User: How does a nanobody grip a site where charged side chains and exposed loop backbone sit among hydrophobic groups? Burying polar atoms costs them their water, so they need new partners. The target is a DNA uptake protein, the ComE-like DNA-binding protein from Halomonas, possibly just one domain of it.

Target: MASQARDCIDLNSASVERLDELPHVGPARAEDIVRGRPWASPDELTRIGGIGSGRFEDIQESGLLCR

Starting nanobody: QVQLQESGGGLVQAGGSLRLSCAASGSFFIVDTMGWYRQAPGKEREFVAGISRGGSANYADSVKGRFTISRDNAKNTVYLQMNSLKPEDTAVYYCAVRVIPIGVIVTGLSDYHAYWGQGTQVTVSS

Predicted structure:
């Protein structure tokens, strides 16, 4: 499958539906991300209940977040 | 209760500069992440820049290299230095801050409170 670098997921602008595509992020956590804006760096995601360092690493390693 | 005071907007020619400020005031809170959003007429509000309490900054691609976010933690104030302004930067700019009440042990996002400013108009003429 060819890699596409476009359409990365931006924590500060992405829709709930796009955020829901992140590992460990379902509809409830996606809404928490929207409600918790602004985000200065991805590691702030550990402020969300249920996202500890391990799940954050999974999200990071997915390659889906904008740089 | 937290109050946000935005300032620094106005009219500027393309290529010019403006500096926005937003001071958070009130009692019994620590200011966490601060940032700026903007909304042009007929468009959705979009993220511009954010800065953590420790000073880590994040920018929308459309403003990287032209805008700089900074903060003064002693004054609970965030700044947005906007250089090389373009007509497409015309928008109402909103300050957004996340705060923690003093004395709270943070266990999740429900312990953080987000506040939004009333907005300040930036108009960039060609």
């Amino acid at each position: 499958m060819a890699s596409q670098a476009r359409d990365c997921i931006d924590l500060n602008s992405a829709s709930v539906e796009r955020l829901d595509e992140l590992p460990h992020v379902g509809p409830a956590r996606a809404e928490d991300i929207v409600r918790g804006r602004p985000w200065a760096s991805p590691d702030e995601l550990t402020r969300i209940g249920g996202i500890g360092s391990g799940r954050f690493e999974d999200i990071q390693e997915s390659g889906l977040l904008c740089r | 209760q937290v109050q946000l005071q935005e300032s620094g907007g106005g009219l500027v020619q393309a290529g010019g500069s403006l500096r926005l400020s937003c001071a958070a005031s009130g009692s019994f809170f620590i200011v966490d992440t601060m940032g700026w959003y903007r909304q042009a007429p007929g468009k959705e509000r979009e993220f511009v820049a954010g800065i953590s309490r420790g000073g880590s900054a994040n920018y929308a691609d459309s403003v990287k290299g032209r805008f700089t976010i900074s903060r003064d933690n002693a004054k609970n104030t965030v700044y947005l230095q906007m250089n090389s302004l373009k007509p497409e930067d015309t928008a109402v700019y909103y300050c957004a801050v996340r705060v923690i009440p003093i004395g709270v042990i943070v266990t999740g996002l429900s312990d953080y409170h987000a506040y939004w400013g009333q907005g300040t108009q930036v108009t960039v003429s060609s």

Expert: The binder has to suit both the shape and the polarity of that surface. All structures and binding outcomes here are computed predictions, not measurements. Each trial makes a mutation in the incumbent, the best design so far, and is compared with it.

User: What does G to R at position 108 do?

Expert: G108 is in the binder's CDR3 loop, and its contacts are unknown because the starting design cannot be placed reliably on the target. The mutation is predicted to be tolerated, without gain. Placement stays uncertain, and the starting design remains the incumbent.

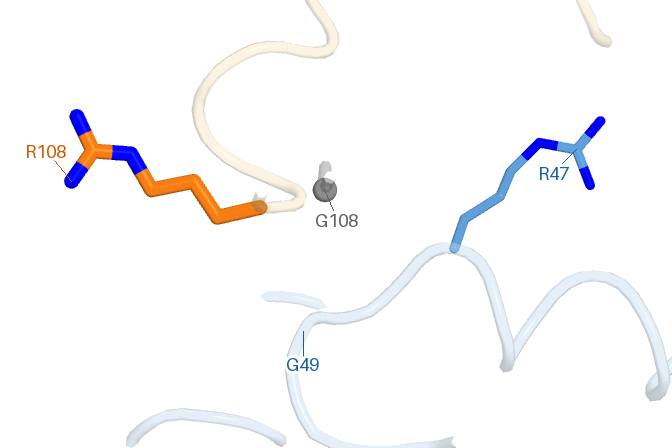
G to R at position 108, with the old side chain gray, the new one orange, and target R47 and G49 blue. Only one of the repeated predictions is pictured each time, with dashes for its possible hydrogen bonds; only those that persist from model to model count as bonds in the text.

User: And R to Y at position 98?

Expert: This CDR3 arginine likewise has no assignable partners. Tyrosine ranks lower and is dropped. It replaces a flexible cation with a neutral ring, but without a dependable complex the cause is unclear.

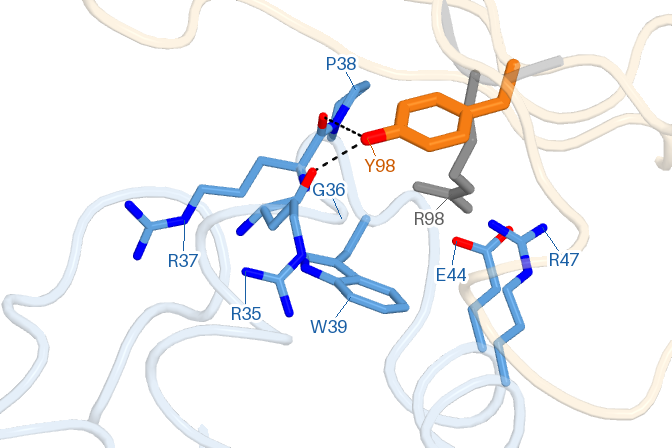
R to Y at position 98, with target G36, P38, W39, E44 and R47.

User: What about G to F at position 35?

Expert: What G35 of CDR1 touches is also unknown. Phenylalanine is predicted to weaken binding, so glycine stays. The variant has no trustworthy placement, though a large ring may be hard to fit where there was no side chain.

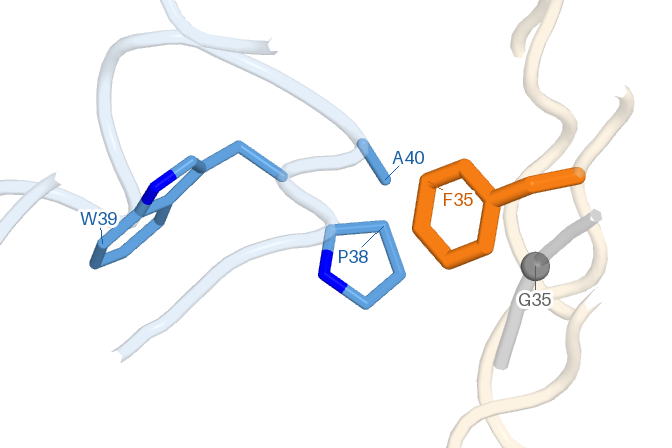
G to F at position 35, with target P38, W39 and A40.

User: How does V to A at position 106 fare?

Expert: V106 lies in CDR3, with no established contacts. Alanine ranks about level and is not adopted. The complex is still unresolved, but valine's branched side chain seems to contribute little.

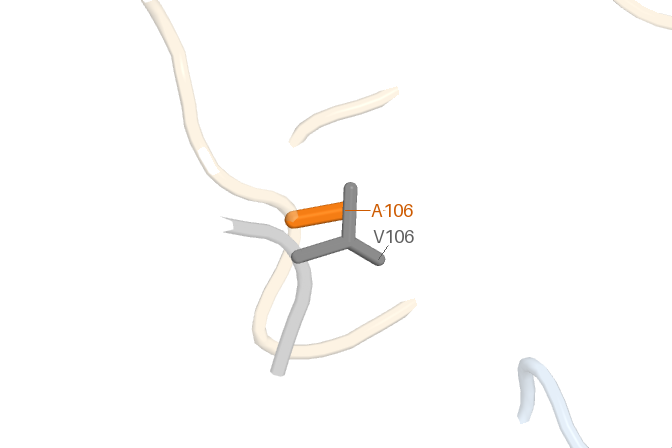
V to A at position 106, with no target residue close enough to draw.

User: And V to L at position 106?

Expert: The same valine is replaced, its partners still unknown. This variant is predicted to bind more tightly and becomes the incumbent. The nanobody can now be placed on the target, yet L106 makes no consistent contact there. Contacts therefore do not explain the gain, which might come from an effect on the shape of CDR3.

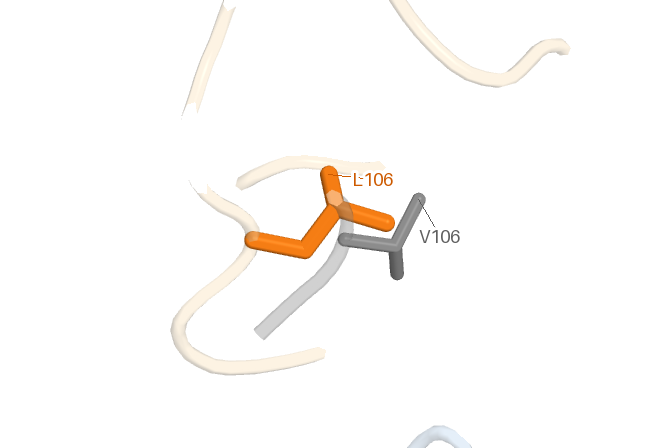
V to L at position 106, with no target residue near enough to show.

User: What happens with L to V at position 109?

Expert: In the incumbent, L109 of CDR3 rests against target D32, G36, W39 and I48. The ranking hardly moves, so leucine stays. Valine keeps target D32 and I48, loses G36 and W39, and forms a backbone-to-backbone hydrogen bond with target R47. That bond may offset the reduced packing.

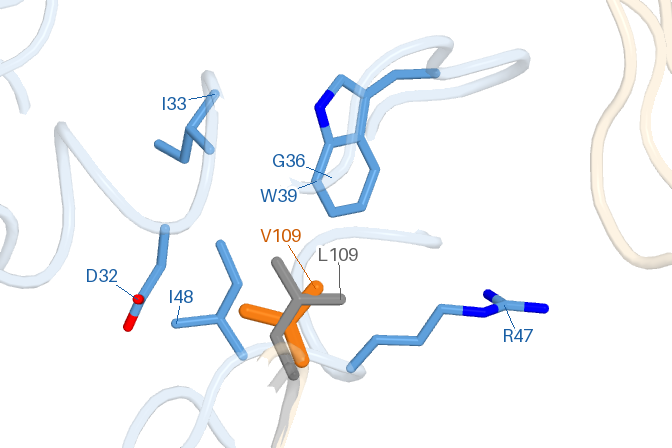
L to V at position 109, with target D32, G36, W39, R47 and I48.

User: What about G to V at position 50?

Expert: G50 in CDR2 only grazes target A40. Valine is predicted to be damaging and is discarded. The complex is no longer well defined, perhaps because a branched side chain crowds a close approach that glycine allows.

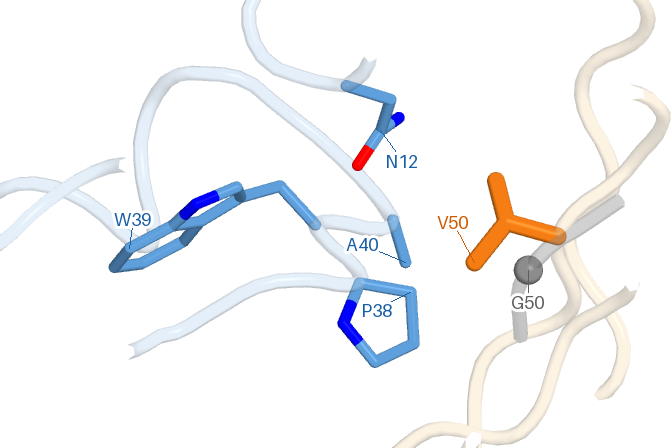
G to V at position 50, with target N12, P38, W39 and A40.

User: And A to P at position 114?

Expert: A114 in CDR3 lightly brushes target R35 and R37. The proline variant is expected to be a weaker binder and is not kept. Its position on the target is uncertain. Proline restricts the backbone and removes an amide hydrogen, either of which could disturb this loop.

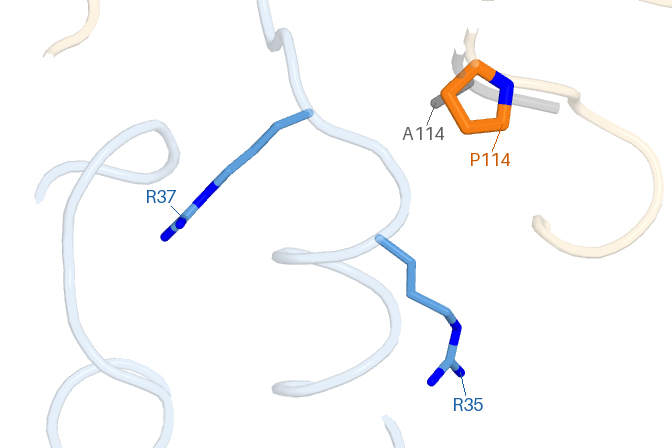
A to P at position 114, with target R35 and R37.

User: What does T to H at position 33 do?

Expert: T33 in CDR1 nestles against target P38, W39 and A40 and hydrogen-bonds to target E44. Histidine ranks far lower, leaving the incumbent unchanged. No reliable arrangement emerges. The ring is probably too bulky for a spot where threonine offers both compact packing and a hydroxyl.

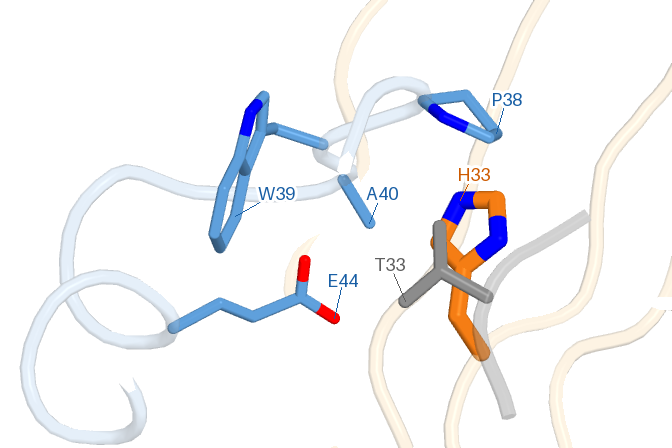
T to H at position 33, with target P38, W39, A40 and E44.

User: How about A to S at position 114?

Expert: The alanine has only its glancing contact with target R35 and R37. Serine is predicted to strengthen binding greatly and joins L106 in the incumbent. S114 hydrogen-bonds to the backbone of both arginines. The likely advantage is that a small hydroxyl satisfies exposed main-chain groups, which neither alanine's methyl nor proline's ring can do, while adding very little bulk.

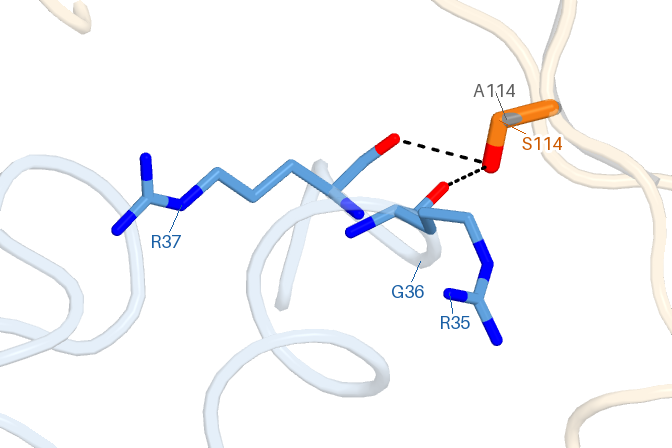
A to S at position 114, with target R35, G36 and R37.

User: What comes of G to R at position 50?

Expert: The glycine just reaches target A40. With arginine, the design is predicted to bind far more weakly, so it is dropped. R50 lies against target A40 and hydrogen-bonds to the backbone of W39 and A40. Elsewhere, binder F47 gains contact with target S13, and binder Y112 a hydrogen bond to target R47.

However, binder D32 loses its salt bridge to target R47, binder T33 its hydrogen bond to target E44, and binder N58 its bond to the target W39 backbone. Accommodating arginine seems to shift the interface, costing more than the new contacts repay.

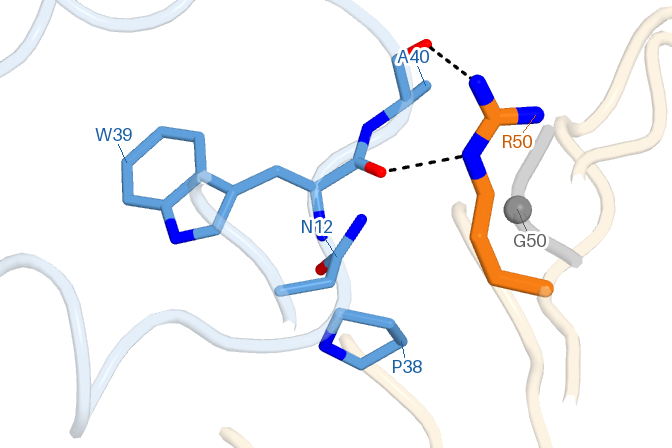
G to R at position 50, with target N12, P38, W39 and A40.

User: And G to N at position 50?

Expert: Again the trial starts from a glycine skimming target A40. Asparagine ranks far lower and is set aside. It yields no dependable complex. Since hydrophobic, charged and neutral polar replacements all lose, the position probably needs glycine's small size or backbone freedom.

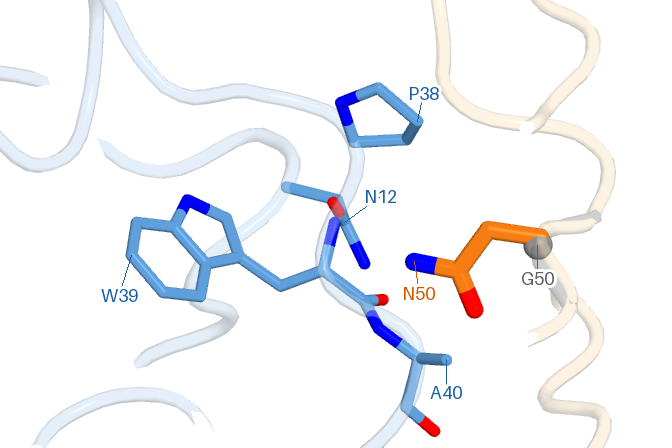
G to N at position 50, overlaid on the incumbent's pose, with target N12, P38, W39 and A40.

User: What about T to S at position 33?

Expert: Threonine contacts target P38, W39 and A40 while bonding to E44. Serine is predicted to weaken binding, so threonine stays. S33 keeps the E44 bond and the P38 contact but no longer sits against W39 or A40, and binder N58 loses its bond to the target W39 backbone. Threonine's methyl group apparently helps seat this target loop.

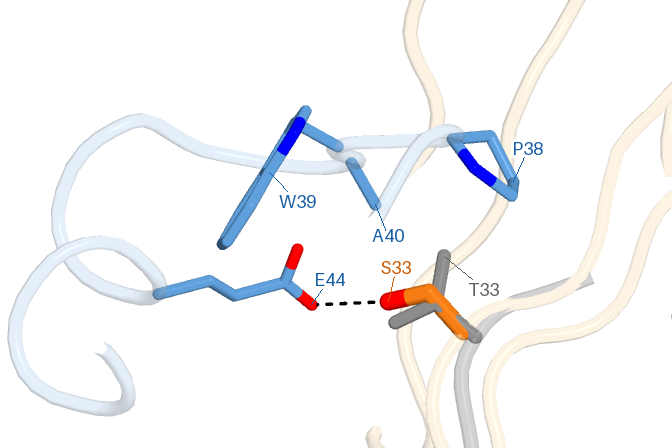
T to S at position 33, with target P38, W39, A40 and E44.

User: How does I to F at position 51 fare?

Expert: I51 in CDR2 has marginal contact with target A40. The variant is expected to be a much weaker binder and is rejected. It cannot be placed with confidence, so contacts offer no explanation. This position usually faces a nanobody's core, where a larger ring might distort CDR2.

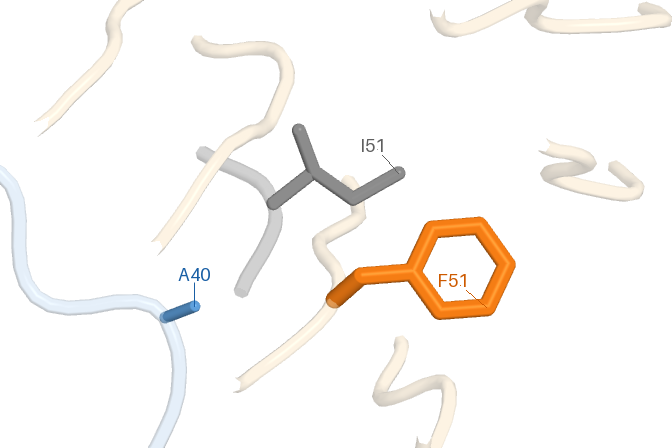
I to F at position 51, with target A40.

User: And Y to F at position 112?

Expert: Y112 in CDR3 leans on target R47. The mutation is predicted to be advantageous and is carried forward with L106 and S114. F112 keeps that contact and also meets target D32, G36 and I48. Without a hydroxyl that needs water or a bonding partner, the ring can plausibly settle closer against this patch.

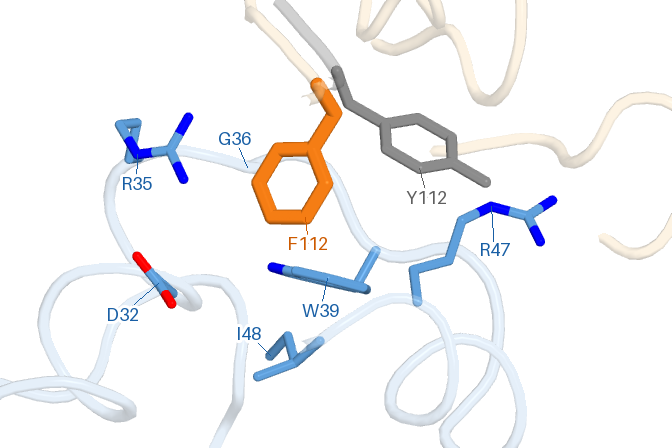
Y to F at position 112, with target D32, G36, R47 and I48.

User: What does D to S at position 32 of the binder do?

Expert: This CDR1 aspartate forms a salt bridge with target R47, although it also lies near the negative target E44. Serine is predicted to be very damaging, and aspartate is retained. S32 has only faint contact with E44. Losing the salt bridge appears to outweigh any relief from repulsion.

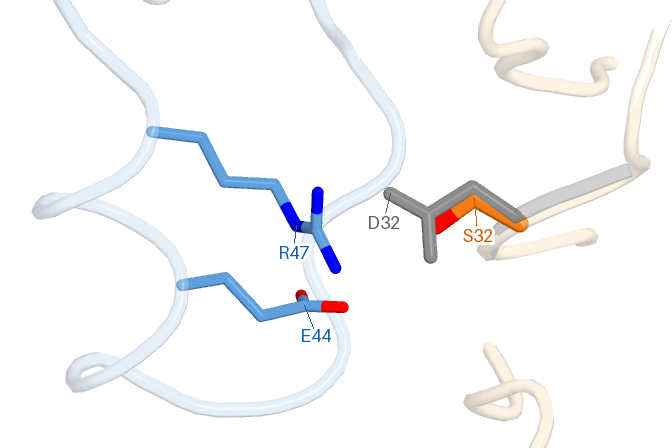
D to S at binder position 32, with target E44 and R47.

User: What about T to D at position 33?

Expert: T33 lies along target P38, W39 and A40 and bonds to E44. Aspartate ranks far below the incumbent and is not adopted. D33 still touches target P38 and A40 and hydrogen-bonds to the A40 backbone, but it puts a negative charge beside E44. Binder N58 loses its bond to target W39, and binder F112 loses target D32 and I48. Replacing a hydrogen bond with repulsion probably unsettles the wider interface.

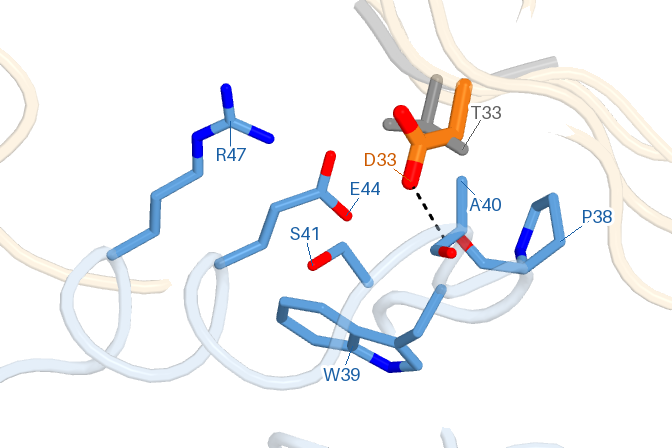
T to D at position 33, with target P38, W39, A40 and E44.

User: And R to H at position 98?

Expert: In the incumbent, R98 hydrogen-bonds to the backbone of target G36 and P38, presses against G36 and W39, and forms a salt bridge with E44, despite the nearby positive charge of target R47. Histidine is predicted to weaken binding sharply, so arginine stays. No credible placement remains. Shorter and mostly neutral, histidine presumably cannot supply arginine's reach and charge, which the earlier tyrosine would not reproduce either.

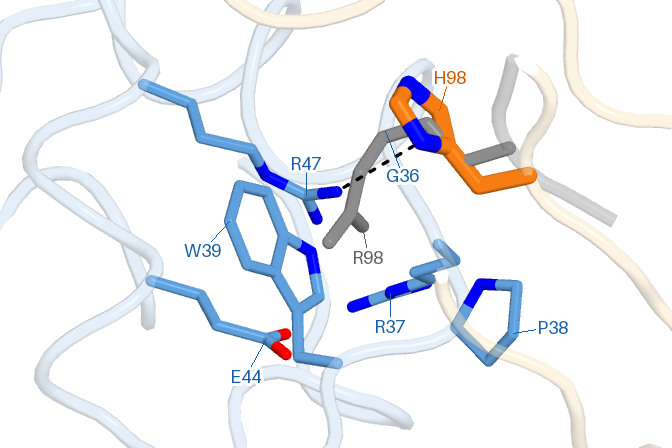
R to H at position 98, with target G36, P38, W39, E44 and R47.

User: What happens with N to H at position 58?

Expert: N58 in CDR2 hydrogen-bonds to the backbone of target W39 and touches A40. Histidine ranks lower and is not kept. H58 retains the A40 contact but loses the bond, and binder F112 loses contact with target D32. The ring probably cannot put a bonding group where asparagine's amide does.

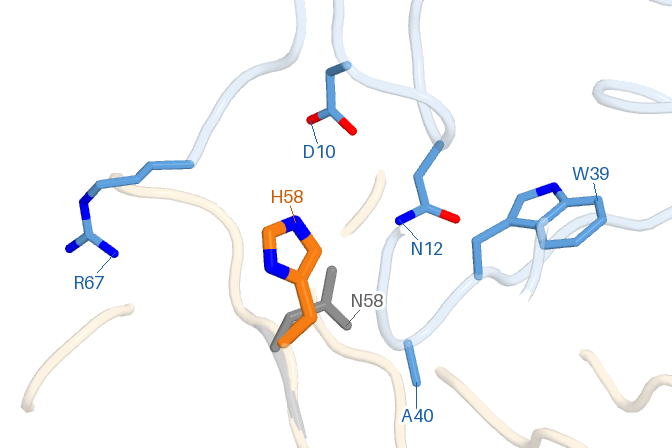
N to H at position 58, with target N12, W39 and A40.

User: Which design is best overall, and what does this target want from a binder?

Expert: The best carries V to L at position 106, Y to F at position 112 and A to S at position 114. It ranks far higher than the start, and its predicted interface is moderately confident.

Final design: QVQLQESGGGLVQAGGSLRLSCAASGSFFIVDTMGWYRQAPGKEREFVAGISRGGSANYADSVKGRFTISRDNAKNTVYLQMNSLKPEDTAVYYCAVRVIPIGVILTGLSDFHSYWGQGTQVTVSS

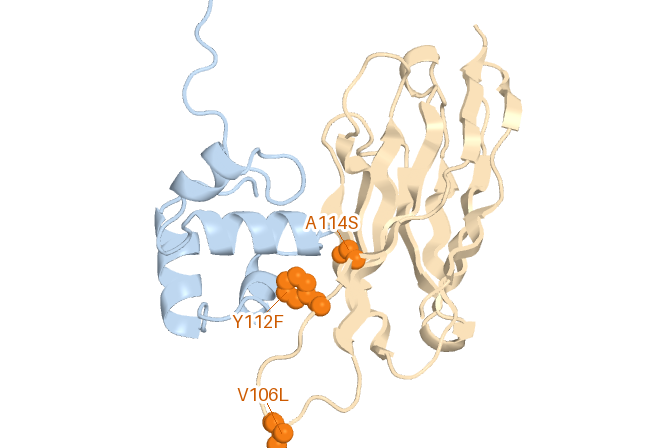
The whole final complex, with the target pale blue, the binder pale orange and the side chains that differ from the start as orange spheres.

The predictions favor well-placed hydrogen bonds to the target backbone from R35 to W39, supplied by a small hydroxyl at binder position 114, an amide at 58 and arginine at 98. They also favor paired charges, binder R98 with target E44 and binder D32 with target R47. Position 33 suits threonine, which combines a hydroxyl with a packing methyl, and 112 suits a nonpolar aromatic ring. Leucine is preferred at 106 for reasons the contacts leave open. Binder Y37, F47, A96 and I100 also touch the target, but no trial tests them.

The predictions disfavor adding side chains at binder glycines 35 and 50, rings at 33, 51, 58 or 98, proline at 114, and a new negative charge at 33 beside target E44. They reward small changes that add contacts while preserving the existing polar network.